Researcher: The target is a DNA-binding transcriptional regulator of the LysR family, from Actinomycetes.

Target sequence: MIGELAEHHPGVSIEVLEHEPEEALRLLAADEVALALTYDYNLAPHAVGTAVETRPLWSTPWGLGVRSEEAKALGGKDGAADAATIFTAFGKHHWIGNSRNIADETVLRIIASIAGFEPDMRHQSDSLDLVEELILARLGVGLLPMDRPACSVITILPLHHPDLRLRAYARTRSGHSGWPALALVLERLGRKA

Starting binder: MKIYYNRLSEDVIEVIIEFDDGAVLTFEFYDDYVLFDLEGPLYGNAYAIKVDYENKDTPFVER

Modeller: All structures and binding outcomes here are predicted by assessing modelled interfaces, with nothing measured.

Researcher: What does Y43Q do to the binder?

Modeller: It ranks about level with the starting design, which remains the incumbent. The loop tyrosine lies against the target's W62, L128, P145 and L166 and hydrogen-bonds to D147. Glutamine keeps only L128, so the ring's broad reach appears dispensable.

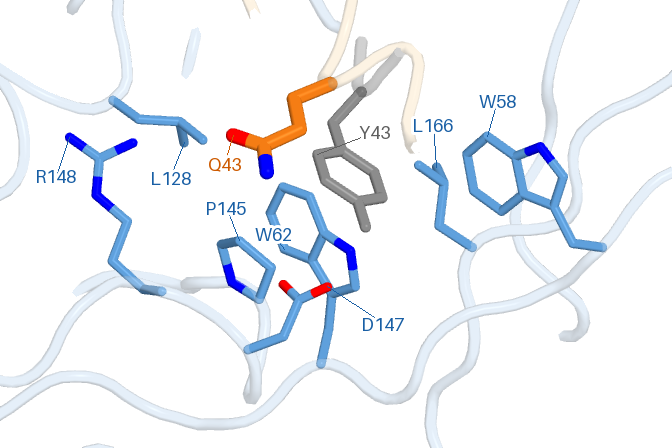
Y43Q near target W62, L128, P145 and D147, with the old side chain gray, the new one orange and target residues blue. In every panel, a dashed line is a polar contact in that particular model; the text goes by what most predictions agree on, which may be fewer bonds.

Researcher: And D57M, in another binder loop?

Modeller: The ranking hardly moves, and the incumbent stays. Neither aspartate nor methionine holds a lasting contact with the target. Elsewhere, binder F36 gains target L184 and binder L42 gains target W58, to no evident benefit.

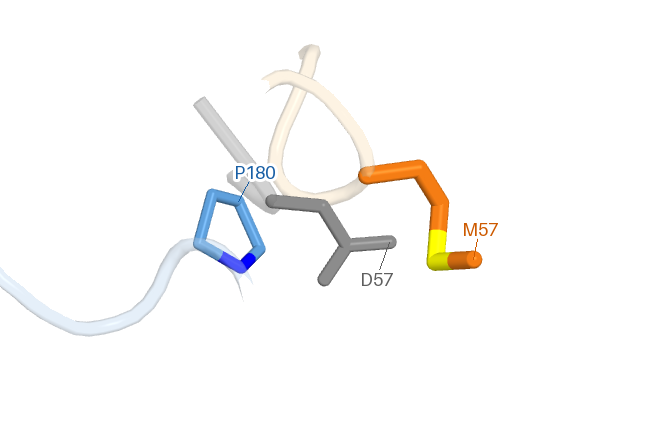
D57M near target P180, with the old binder overlaid on the new pose.

Researcher: What happens with E54P?

Modeller: It ties with the incumbent and is not kept. This loop glutamate makes a backbone hydrogen bond with target G11. Proline, which has no amide hydrogen to donate, simply rests against that glycine. The bond seems to matter little.

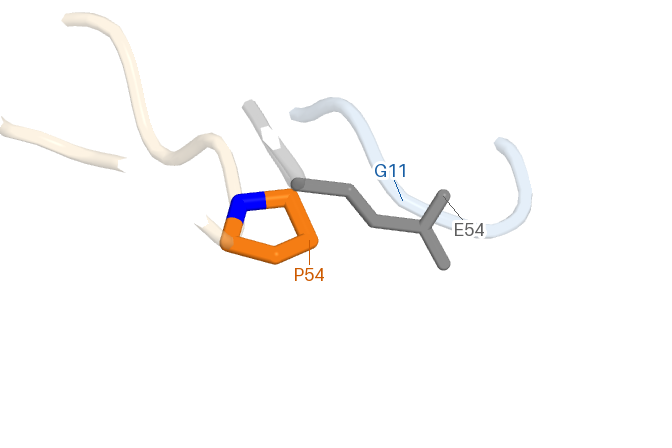
E54P beside target G11.

Researcher: How about A46S, in the binder's fifth strand?

Modeller: Its rank is much the same, so alanine stays. Both residues pair with the backbone of target H19 and touch P21 and T38. The pose shifts, but the added hydroxyl finds no new partner.

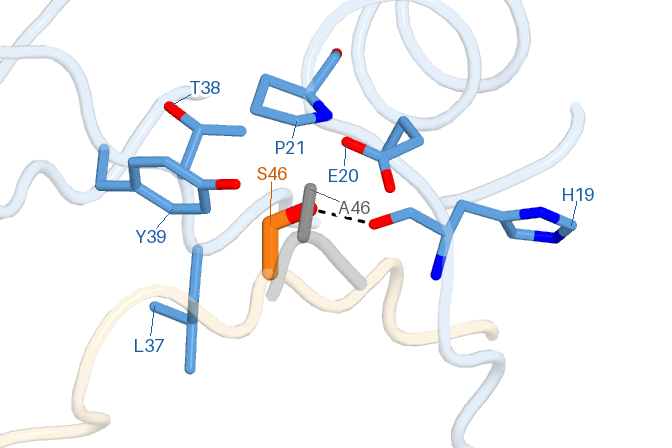
A46S among target H19, P21 and T38.

Researcher: Does D21A change the ranking?

Modeller: Not appreciably, and it is dropped. This binder loop position has no consistent target contact with either side chain, which probably explains why removing its charge goes unnoticed.

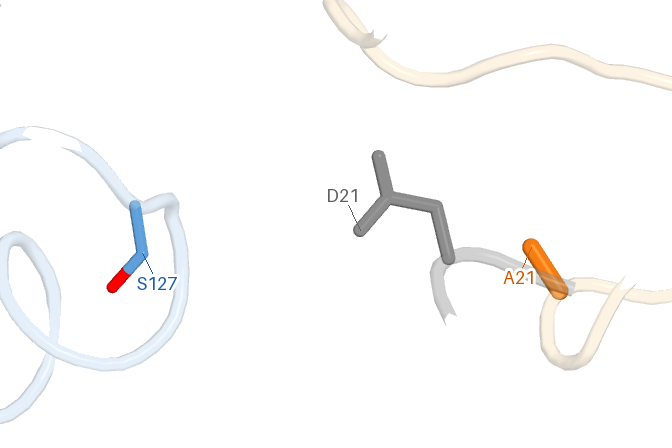
D21A with target S127.

Researcher: What about Y43W and E62D together?

Modeller: The pair ranks alongside the incumbent without replacing it. Tryptophan keeps target L128 and P145 and adds T60, but loses W62, L166 and the hydrogen bond to D147. In the sixth strand, binder residue 62 only grazes the target as either acid. As with glutamine, changing the contacts at binder position 43 brings no clear gain.

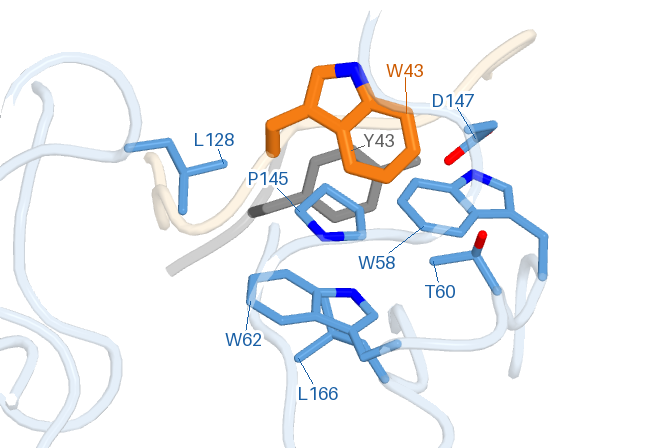
Y43W near target T60, L128 and P145.

Researcher: How does L38A fare, in the fourth strand?

Modeller: It ranks higher and becomes the incumbent. Alanine still touches target L57, as leucine does. Around it, binder F19 and Y47 gain side-chain contact with target L37, and binder E62 meets target R55, while binder Y5 loses its hydrogen bond to the target's I14 backbone. The smaller side chain may let its neighbours settle closer.

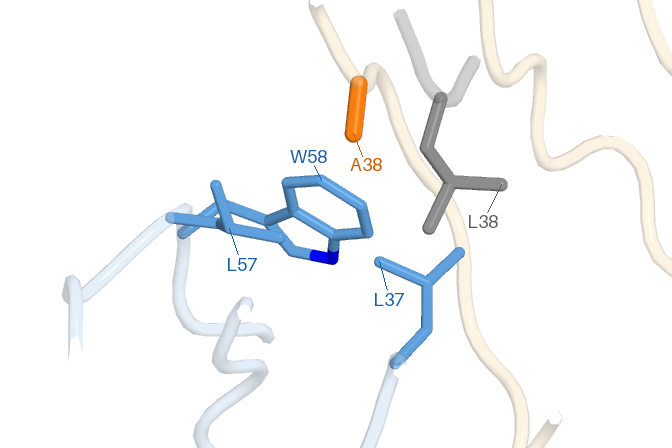
L38A beside target L37, L57 and W58.

Researcher: Building on that, what do N45G and E62L do?

Modeller: Together they rank higher, and both are carried forward. In the binder loop, asparagine's hydrogen bond to target R100 gives way to glycine's faint contacts. Binder residue 62 loses its salt bridge to target R55, but as leucine it lies against R55, A170, R171 and T172, and its backbone hydrogen-bonds to R191. Leucine may suit the nonpolar parts of those residues, and glycine may ease the loop's geometry, but neither mutation can be credited alone.

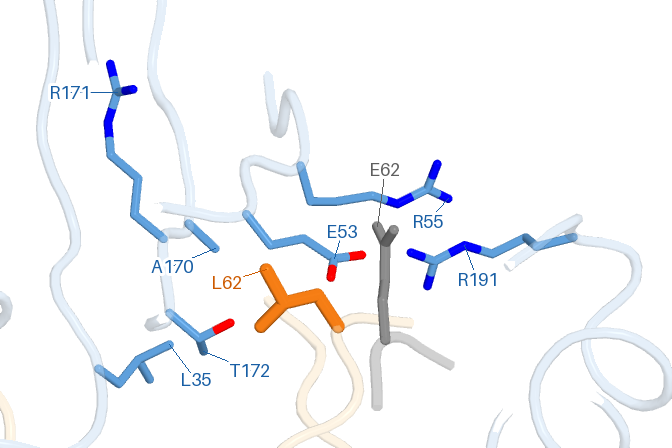
E62L among target R55, A170, R171, T172 and R191.

Researcher: What comes of A46V with D57K?

Modeller: That design ranks lower, so the incumbent holds. Valine keeps the backbone pairing with target H19 but trades Y39 for T38 and further contact with H19. Lysine forms a salt bridge to target D31, where aspartate only brushes H176. Meanwhile binder I49 loses target L37. A branched side chain might crowd the paired strand, though the lysine could equally be responsible.

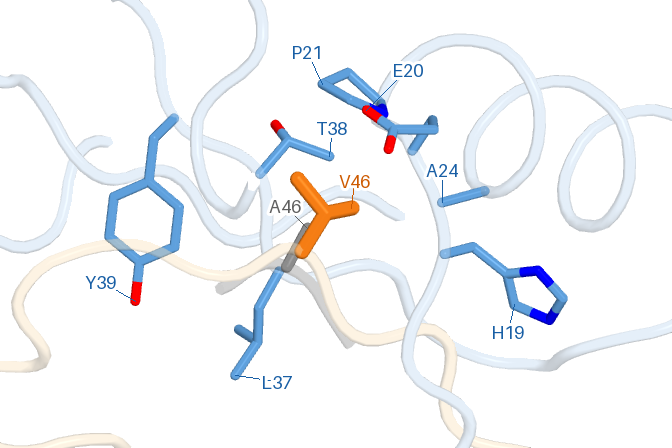
A46V near target H19, E20, P21 and T38.

Researcher: And F27L, in the binder's third strand?

Modeller: This one ranks higher and takes over as incumbent. Phenylalanine sits against target I14 and L35, which leucine only skims. However, binder I17 regains target V16, binder F19 regains target L37, and binder L25 reaches target L35, while a few contacts elsewhere lapse. Less bulk plausibly lets the surrounding hydrophobic side chains fit better.

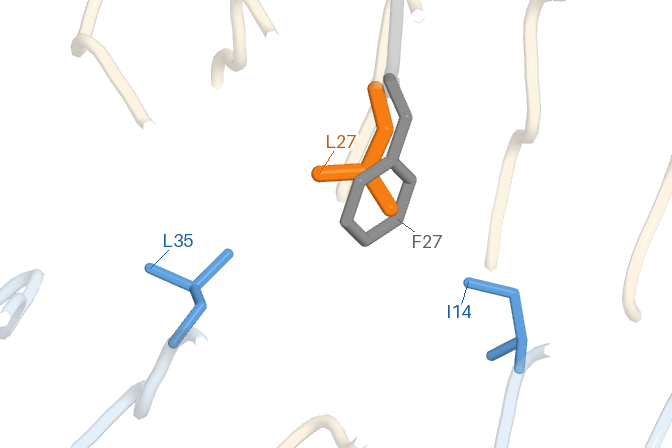
F27L facing target I14 and L35.

Researcher: Where do D57E and P59E land?

Modeller: They rank lower, and both are discarded. Binder residue 57 loses its glancing contacts with the target. In the same loop, P59 rests on target W179, whereas glutamate hydrogen-bonds to H176 instead. Giving up proline's rigidity and its contact with an aromatic ring could be the cost, but the mutations are not separated.

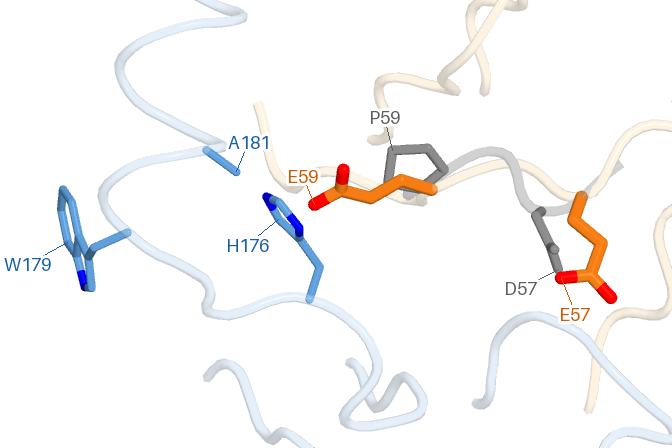
P59E and D57E near target H176 and W179.

Researcher: What is the effect of M1Y plus K50R?

Modeller: The rank is essentially unchanged, as is the incumbent. Tyrosine at the binder's N-terminus touches target V16, just as methionine does. In the fifth strand, arginine keeps the backbone pairing with target E15, adds salt bridges to E15 and E32, and hydrogen-bonds to E32's backbone. Such charge pairs may repay little more than the cost of shedding water.

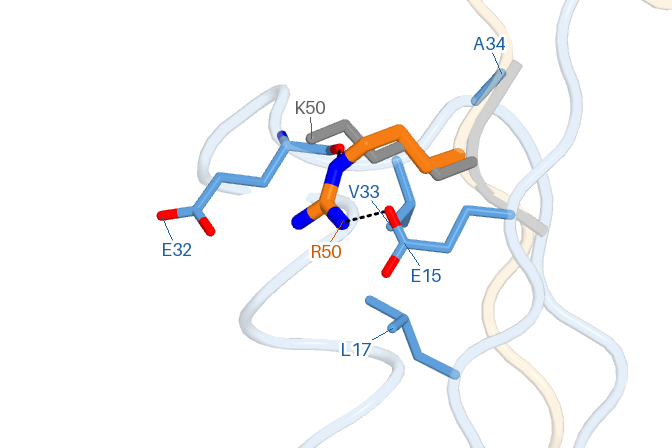
K50R near target E15 and E32.

Researcher: And D52K, further along that strand?

Modeller: It ranks on a par with the incumbent and is not adopted. Aspartate and lysine make the same backbone hydrogen bonding with target S13. Since the contact runs through the main chain, reversing the charge probably matters little.

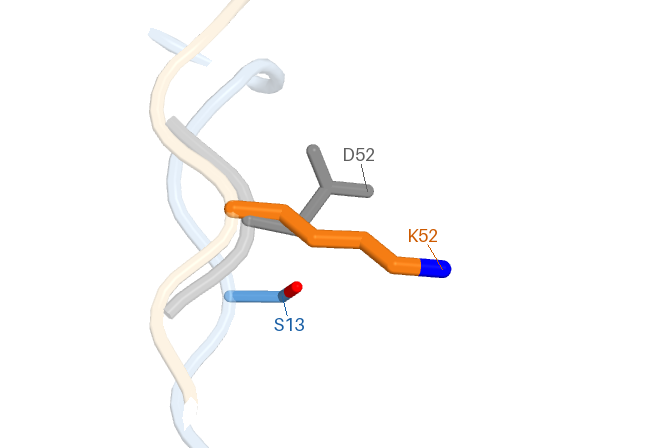
D52K beside target S13.

Researcher: How does I17K do, in the second strand?

Modeller: It ranks far lower, leaving the incumbent in place. Lysine still touches target V16, but it brings a charge to where isoleucine offers a nonpolar surface. Binder L25, K50 and L62 lose target L37, E15 and L57 respectively, while contacts appear near the binder's N-terminus. A poorly accommodated charge likely disturbs the hydrophobic interface, and perhaps the binder's own core.

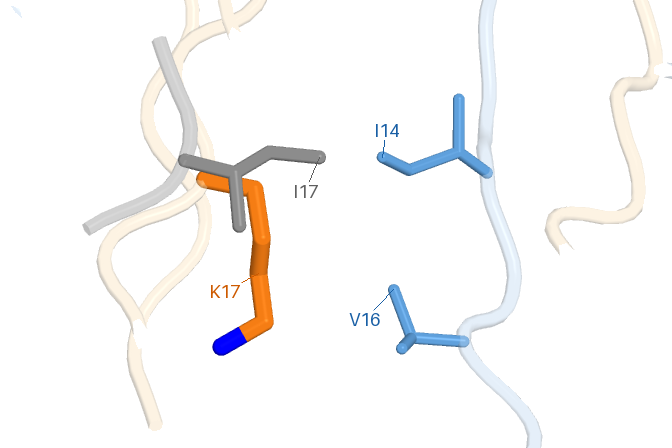
I17K facing target I14 and V16.

Researcher: What about L42I combined with D57L?

Modeller: The combination ranks lower and is set aside. In their binder loops, isoleucine keeps leucine's contact with target W58 and adds L37, while the new leucine at 57 settles against target W179, which aspartate barely reaches. These look like reasonable hydrophobic matches, so the contacts do not explain the drop or show which mutation causes it.

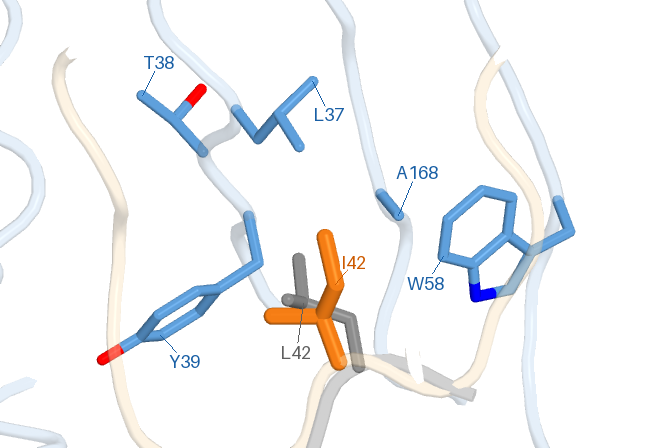
L42I near target L37 and W58.

Researcher: And L27G?

Modeller: Glycine ranks lower, so leucine stays. The light contact with target I14 and L35 disappears, binder L25 loses target L37, and binder G44 loses its backbone hydrogen bond to target Y39. Glycine probably leaves a cavity and loosens the strand. With leucine outranking both phenylalanine and glycine, this position appears to prefer intermediate bulk.

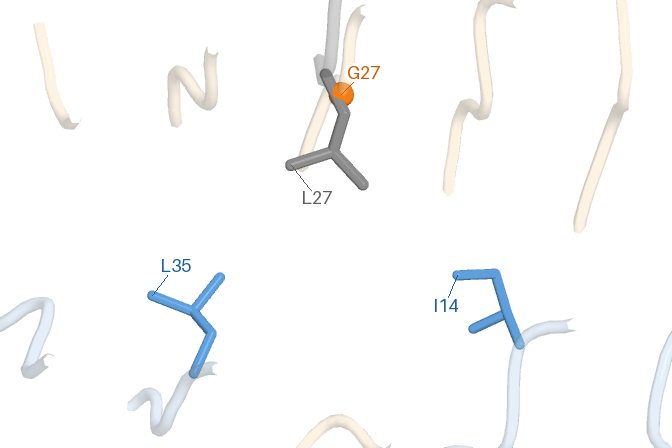
L27G facing target I14 and L35.

Researcher: Which design comes out best overall?

Modeller: The one carrying F27L, L38A, N45G and E62L. It ranks far higher than the start, and its interface is predicted with confidence.

Final binder: MKIYYNRLSEDVIEVIIEFDDGAVLTLEFYDDYVLFDAEGPLYGGAYAIKVDYENKDTPFVLR

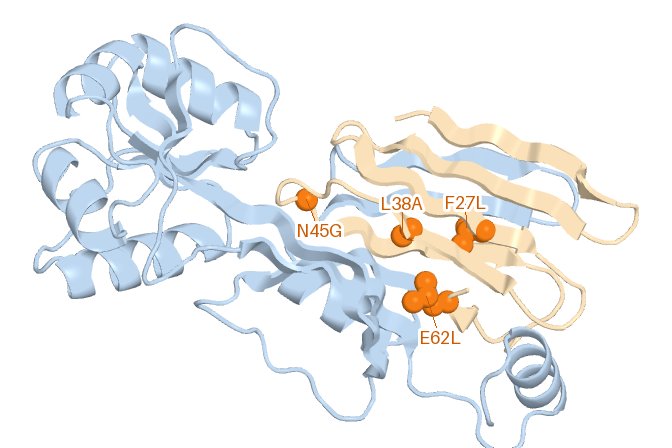
The final complex, with the target pale blue, the binder pale orange and side chains that differ from the start as orange spheres.

Researcher: So what does this target want from a binder?

Modeller: The predictions favor a strand, binder residues 46 to 52, whose backbone pairs with target S13, E15, L17 and H19 on one side and A34, L35 and L37 on the other. Around it they favor nonpolar side chains: binder I17, Y47 and I49 on target V16, F29 and V51 on target I14, and F19, L25 and F36 over target L35 and L37. At the edges, the best design sets binder L42 on target W58 and binder P59 on target W179.

Fit seems to count for more than size. The preferred binder residues are leucine at 27, alanine at 38, and glycine at 45 together with leucine at 62. Binder position 43 appears tolerant, and extra salt bridges bring no predicted gain in the designs that add them.

Above all, the predictions argue against lysine at binder position 17, and also against glycine at 27. They disfavor A46V, P59E and L42I less certainly, because each comes paired with a mutation at binder position 57.